# A nanobody against an anti-sigma factor antagonist

A leucine on one of the target's helices lies at the heart of this site, with glutamines and an arginine around it and a threonine, valine and phenylalanine nearby. The target is an anti-sigma factor antagonist from Planctomycetota, possibly one domain of it, and the binder is a nanobody.

Target: MTTDSLYVTREVGDVTVVSFQQSQILDAMTIERMGTTLKALIEGKANGRFVFDFSHVTYMSSSALGMLIGLQRRILQEQAQLKLCGVRDDIMEVFRITKLDTVFDIYKDIRATTEAFRKNL

Starting binder: QVQLVESGGGLVQAGDSLTLSCAASGRTSSLFAMGWFRQHPGKEREFVASIILILDVTYYADSVKGRFTISRDDVKNMVYLQMNSLKPEDTAVYYCAATNRFTLGLDPEKYNYWGQGTQVTVSS

A model of the two together, with the target as the first chain:
Amino acid sequence: MTTDSLYVTREVGDVTVVSFQQSQILDAMTIERMGTTLKALIEGKANGRFVFDFSHVTYMSSSALGMLIGLQRRILQEQAQLKLCGVRDDIMEVFRITKLDTVFDIYKDIRATTEAFRKNL
Amino acid sequence: QVQLVESGGGLVQAGDSLTLSCAASGRTSSLFAMGWFRQHPGKEREFVASIILILDVTYYADSVKGRFTISRDDVKNMVYLQMNSLKPEDTAVYYCAATNRFTLGLDPEKYNYWGQGTQVTVSS
């Protein structure tokens, strides 16, 4: 695990919250490392409940979006659940244009995601 | 907004194969998952198979795993259920269902749209 603090994890009840710390997710090697370590986290908690918090993220490359798609595939394979939140409006528009809004379950903020999980949504 | 029409049901002998088809029409681009459910006489609908459309992730009930295969044809807006090695206990009305909810597709309560069903009867 890198000391470069790519993301911070917290447990909120039975939900694992991953908060991305970098404002720009661009570098291919960083993206590969994020993907590898997050995939391991997902595999370590079968049927887990995960939140990815993008509130600090202002830009994502197409490689970062590809990483997220691969992680969602793994989530489904593990019969886990993933909710995204804090996606900035300009990034959300990219999600809509690319149809990624049909791939990911997206909420306003962490509170909205935990409320949705509580209601088994 | 989304209409589902099943076809391909019928009477077959144990051990036979049968393919069910589900044609989806209307506002299908927002759909997240489609699935097949079945209802035995006097029982609740039970999960058979589902597919997450954009990612092609599939799920199966234990009772059909290895015998049934769910698949889709994007061009034709079709979802199929290939049923092999059929048994008398597979006799049921089979329903196609679809949802825009982000779900594995195992729970019938999560589905927004339902077909009218097609009868499959497997005789000994």

Structures and outcomes alike come from computation, and none is measured in an assay. Numbering is sequential along each chain rather than by an antibody scheme. Each trial makes a substitution in the baseline, the best design up to that point.

## CDR1 beside the target's T102

Problem 1. Binder F32 only grazes target T102 and V103. If you tried F32R, what predicted outcome for binding would you anticipate?

Solution. A large improvement. R32 forms a hydrogen bond to the backbone of target T102, and binder L55 gains contact with target L76. A long, flexible polar side chain probably suits this spot better than a ring. F32R joins the baseline.

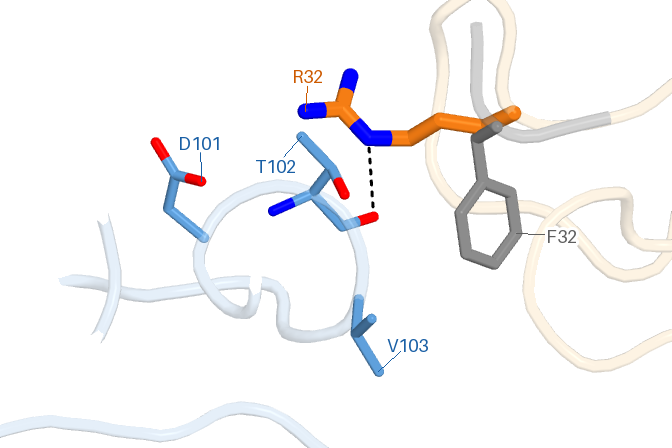
F32R beside target D101, T102 and V103, with the old side chain gray, the new one orange and target residues blue. Here and below, any dashes link polar atoms that lie close in one sampled model; the discussion ignores those that don't recur across predictions.

## Around the target's L76 and Q79

Problem 2. Binder L106, in CDR3, makes only glancing contact with target Q79. Does L106S reduce the binder's predicted hold on the target?

Solution. Yes, the modelled hold is greatly reduced, and no reliable complex emerges. So light a contact does not explain this; the leucine may help shape CDR3. L106 stays.

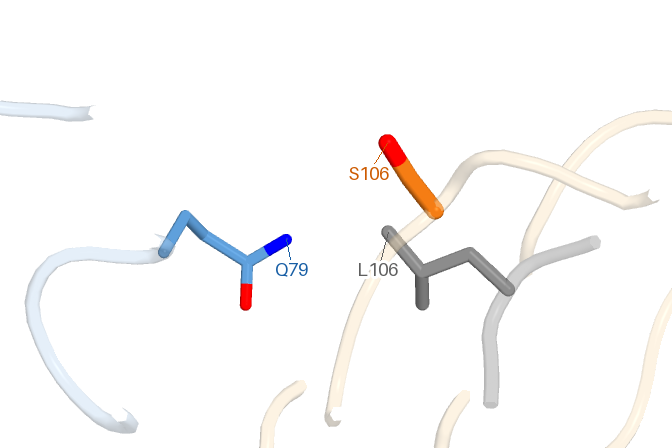
L106S near target Q79.

Problem 3. Binder L104, also in CDR3, rests against target Q79. Would L104F help or hurt the predicted interaction?

Solution. Hurt. The ring keeps the Q79 contact and reaches target A80 too, so the contacts alone do not explain the decline. Leucine's smaller size may fit better, and it is kept.

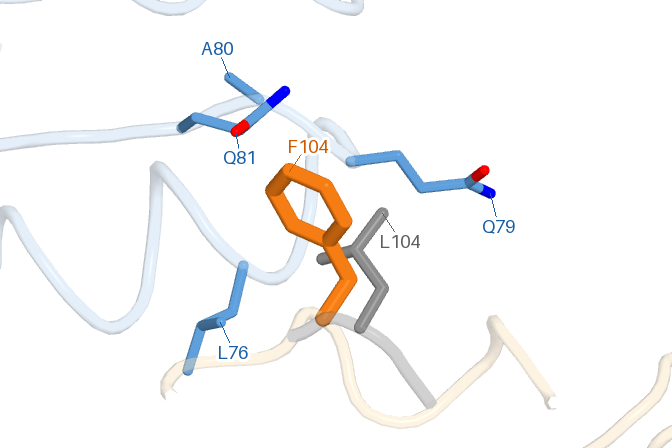
L104F with target L76, Q79, A80 and Q81.

Problem 4. Binder Y59, in CDR2, donates a hydrogen bond to the backbone of target L76 and lies against Q79. Is the Y59N variant a weaker or stronger partner in the prediction?

Solution. Much weaker, it appears, with no dependable placement on the target. Asparagine is probably too short to make the contacts this baseline relies on. Y59 remains.

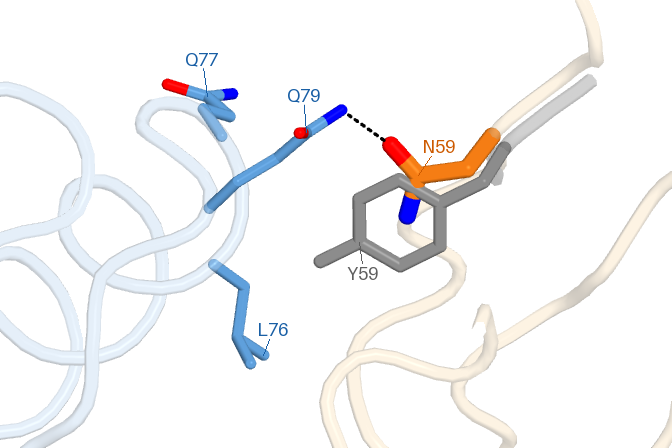
Y59N beside target L76, Q77 and Q79.

Problem 5. Binder Y59 still has its bond to target L76 and its contact with Q79. Can you tell whether Y59H improves the computed affinity?

Solution. No, computed affinity drops sharply, and the binder's position is again uncertain. Histidine offers a ring but lacks the reach of tyrosine's hydroxyl, which suggests that the backbone bond matters in this baseline. The substitution is discarded.

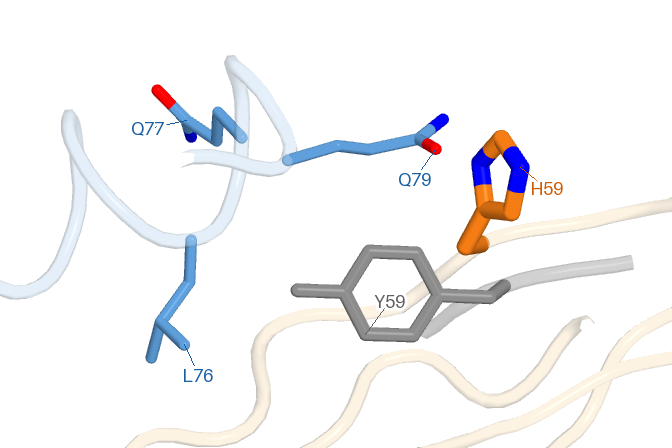
Y59H beside target L76, Q77 and Q79.

## CDR3 on the target's T102 to D105

Problem 6. Binder F102 lies across target T102, V103, F104 and D105. What would you expect F102P to do to predicted binding?

Solution. Cause a steep decline, leaving no trustworthy complex. Proline removes the broad aromatic face and constrains the loop's backbone, and either could be responsible. F102 is retained.

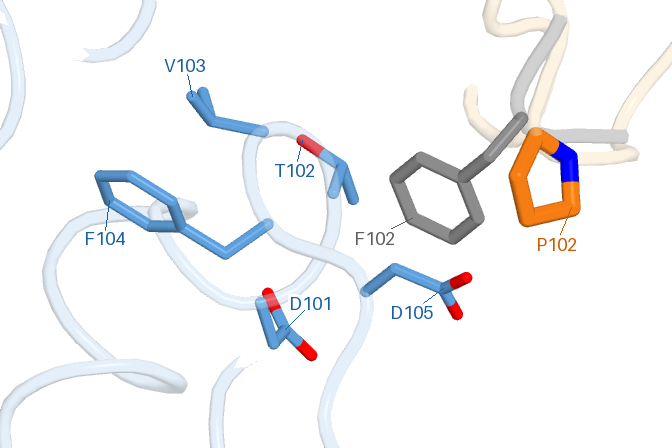
F102P with target D101 through D105.

Problem 7. Binder F102 covers the same stretch, target T102 to D105. Does F102A loosen the modelled hold?

Solution. Yes, severely, and the binder cannot be placed with confidence. Alanine lacks proline's backbone constraint, so the missing ring is the likely shared cause. The baseline is unchanged.

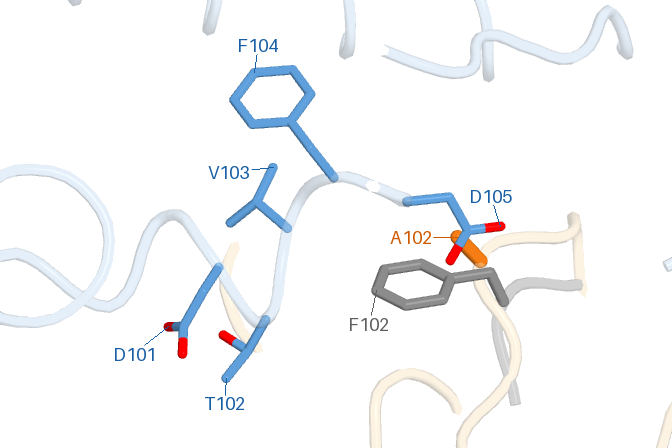
F102A with target D101 through D105.

Problem 8. The stretch under binder F102 includes polar target residues, T102 and D105. Would F102N help or hurt the computed interaction?

Solution. Hurt, and badly; no convincing arrangement is found. A small amide apparently cannot replace a wide nonpolar surface against target V103 and F104. Phenylalanine stays.

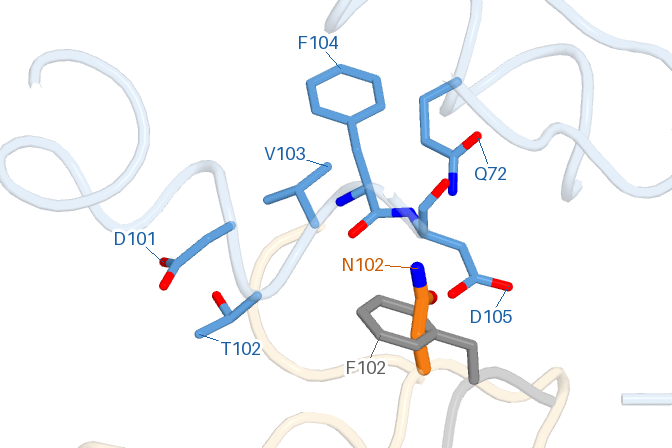
F102N with target Q72 and D101 through D105.

## CDR3 at the target's Q79

Problem 9. Binder L104 touches target Q79, whose amide can form hydrogen bonds. Is L104R predicted to make a weaker or stronger partner?

Solution. Weaker, it appears. R104 lies against Q79 and hydrogen-bonds to it, and binder L55 gains contact with target V103. However, L55 loses target L76 and binder Y59 loses Q79. Like phenylalanine, arginine may be too large to sit comfortably here. L104 is kept.

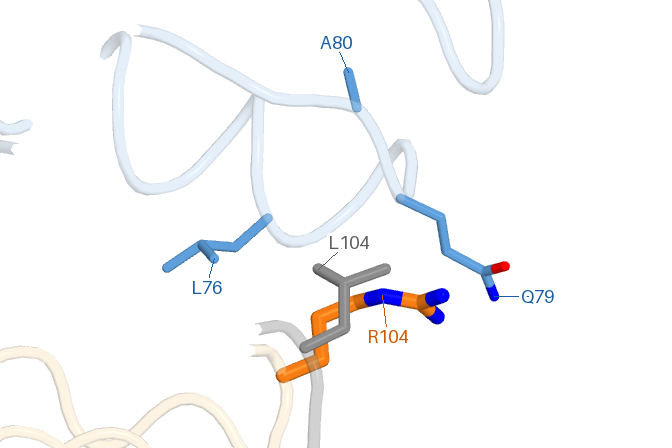
L104R with target L76, Q79 and A80.

## CDR2 between the target's Q72 and V103

Problem 10. Binder I54 rests on target V103. Does I54S improve the predicted affinity?

Solution. Yes, predicted affinity improves. S54 still touches V103, although binder R32 loses its hydrogen bond to target T102. The contacts offer no clear reason, but a smaller side chain may relieve crowding. I54S joins F32R in the baseline.

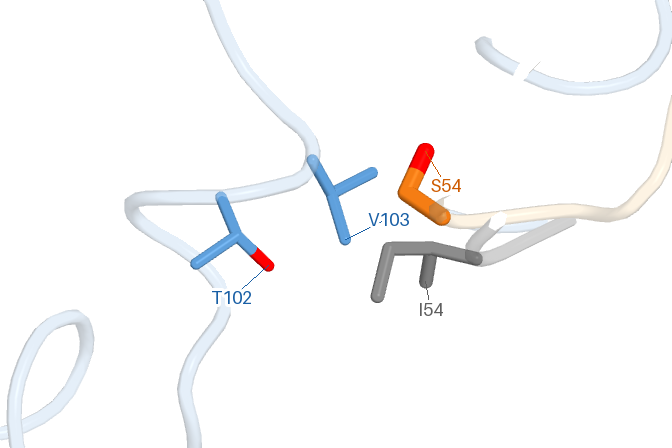
I54S beside target T102 and V103.

Problem 11. Binder I52 sits against target L76. If you tried I52Y, what would you anticipate for modelled binding?

Solution. An improvement. Y52 keeps the L76 contact and forms hydrogen bonds to target Q72 and the backbone of V103. Its ring and hydroxyl plausibly suit a nonpolar patch bordered by polar groups.

The neighbours adjust: binder V57 gains contact with target R73, binder F102 with V103, and binder L104 with L76. L104 stops packing against target Q79, though its backbone hydrogen-bonds to that residue in this design, and binder Y59 loses its bond to L76. I52Y is carried forward.

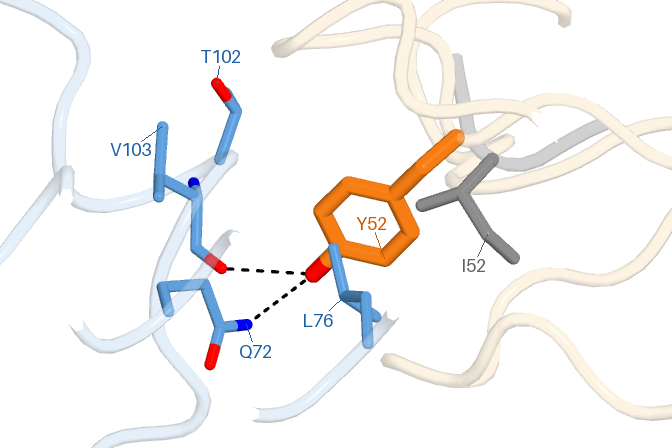
I52Y among target Q72, L76, T102 and V103.

## CDR3 over the target's V103 and F104

Problem 12. In the updated baseline, binder F102 still spans target T102 to D105. Does F102L reduce the predicted hold?

Solution. Yes, by a wide margin. Leucine touches target V103, F104 and D105 but misses T102. Binder Y52 also loses its bond to target Q72, and binder S54 its contact with V103. Being hydrophobic seems insufficient: all four replacements point to a need for the broad, flat ring. F102 stays.

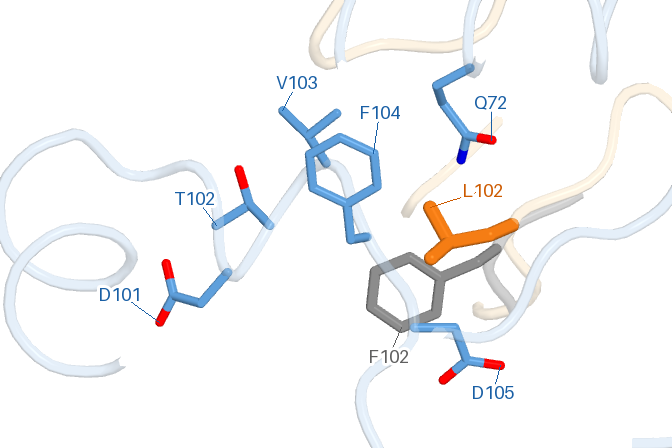
F102L with target Q72 and D101 through D105.

## CDR2 along the target's Q72 to Q79

Problem 13. Binder L55 nestles against target Q72, R73 and V103, and its backbone hydrogen-bonds to R73. Would L55E help or hurt the modelled interaction?

Solution. Hurt considerably, with no reliable docking. Although glutamate could in principle pair with R73, it probably puts a charge where nonpolar packing is needed. Leucine remains.

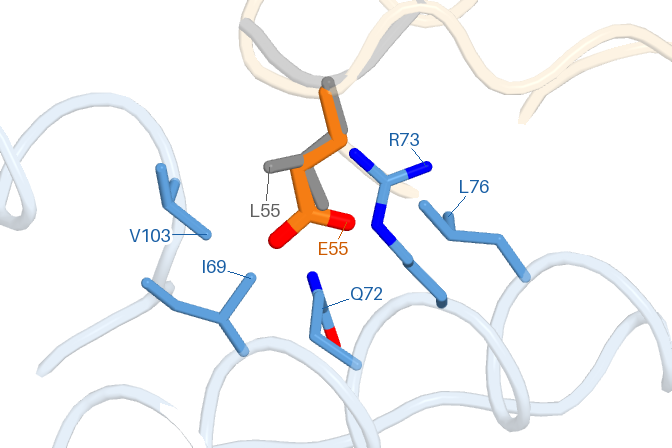
L55E, laid onto the earlier design's pose, with target I69, Q72, R73, L76 and V103.

Problem 14. Binder Y59 now just rests on target Q79. On this baseline, is Y59H a weaker or stronger predicted partner?

Solution. Apparently neither. H59 keeps the Q79 contact, while binder L104 loses its backbone bond to Q79. The same substitution was very costly in trial 5, when Y59 bonded to target L76. With that bond gone and Y52 in place, a smaller ring seems adequate. As nothing is gained, Y59 is kept.

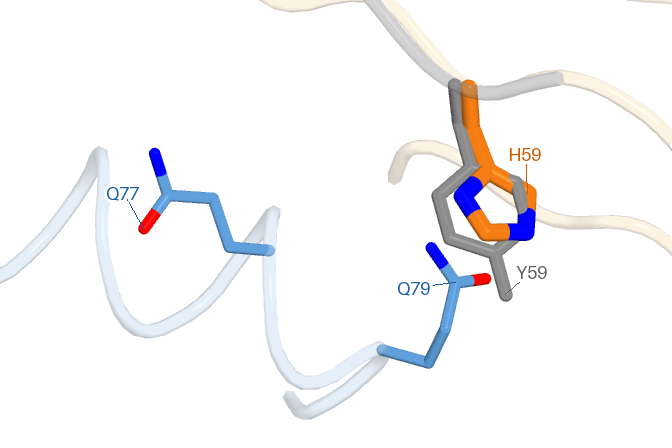
Y59H beside target Q77 and Q79.

## CDR2 and CDR1 at the target's T102 and V103

Problem 15. Binder S54 touches target V103. Can you tell whether S54Y improves the computed affinity?

Solution. No, computed affinity falls a long way. Y54 contacts target T102 instead of V103. Binder R32 regains its bond to the T102 backbone, but binder L55 loses its backbone bond to target R73. The bulky ring may displace CDR2. Serine stays.

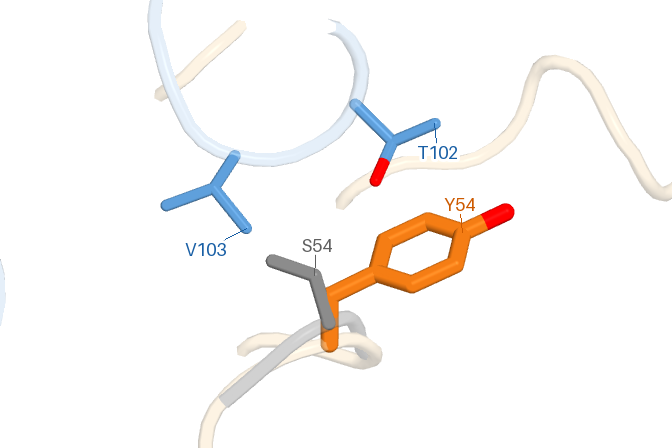
S54Y beside target T102 and V103.

Problem 16. Target V103, against which binder S54 sits, is nonpolar. What predicted outcome would you anticipate from S54L?

Solution. A large decline. L54 touches both T102 and V103 on the target, and binder R32 again recovers its bond, but binder Y52 loses its bond to target Q72. Isoleucine, tyrosine and leucine all trail serine, which suggests that space is tight. S54 is retained.

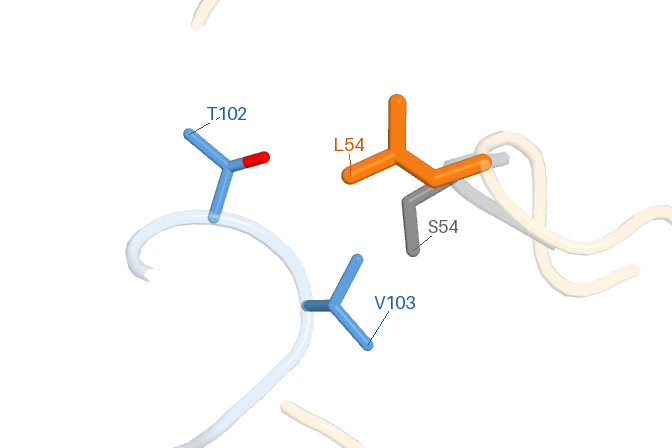
S54L beside target T102 and V103.

Problem 17. Binder R32 now lies against target T102 without a hydrogen bond. Does the reversion R32F reduce the modelled hold?

Solution. Yes, drastically, and the complex is no longer predicted with confidence. The bond seen in trial 1 therefore seems not to be arginine's whole contribution. Its flexibility or charge may matter, though the contacts cannot settle this. R32 stays.

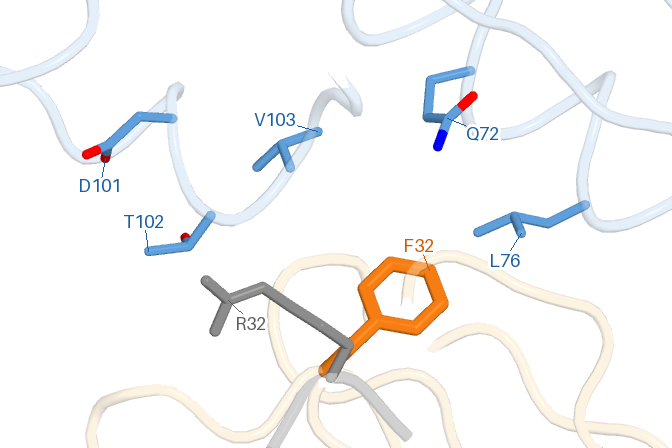
R32F with target Q72, L76, D101, T102 and V103.

## The whole interface

The best design overall comes from trial 11 and carries F32R/I52Y/I54S. It is predicted to bind far better than the start, and its interface is modelled with confidence.

Final binder: QVQLVESGGGLVQAGDSLTLSCAASGRTSSLRAMGWFRQHPGKEREFVASIYLSLDVTYYADSVKGRFTISRDDVKNMVYLQMNSLKPEDTAVYYCAATNRFTLGLDPEKYNYWGQGTQVTVSS

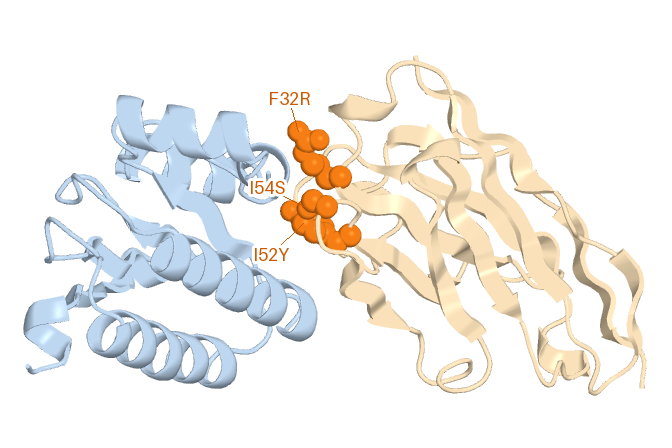
The whole final complex, with the target pale blue, the binder pale orange and side chains that differ from the start as orange spheres.

## What this target wants

The predictions favor a binder that covers two adjoining patches on the target: the helix face bearing Q72, R73 and L76, and the stretch from T102 to D105. Binder Y52 bridges them with a ring on L76 and hydrogen bonds to Q72 and the V103 backbone. Binder L55 supplies nonpolar packing between them, and binder F102 lays an aromatic face across the second. Beside these, the predictions favor arginine at binder position 32 and a small serine at 54.

Near target Q79, they favor leucine at binder positions 104 and 106. Tyrosine is the safer choice at 59, where histidine is tolerated only in the later baseline. Binder V57 touches target R73 and L76, and binder R101 and K110 hydrogen-bond to target N120, but these positions are untested.

In the binder, the predictions argue against bulk at 54, glutamate at 55, phenylalanine at 32, asparagine at 59, losing the ring at 102, larger side chains at 104 and serine at 106. They also caution against chasing an extra contact, since several variants gain one while disturbing their neighbours and fare worse.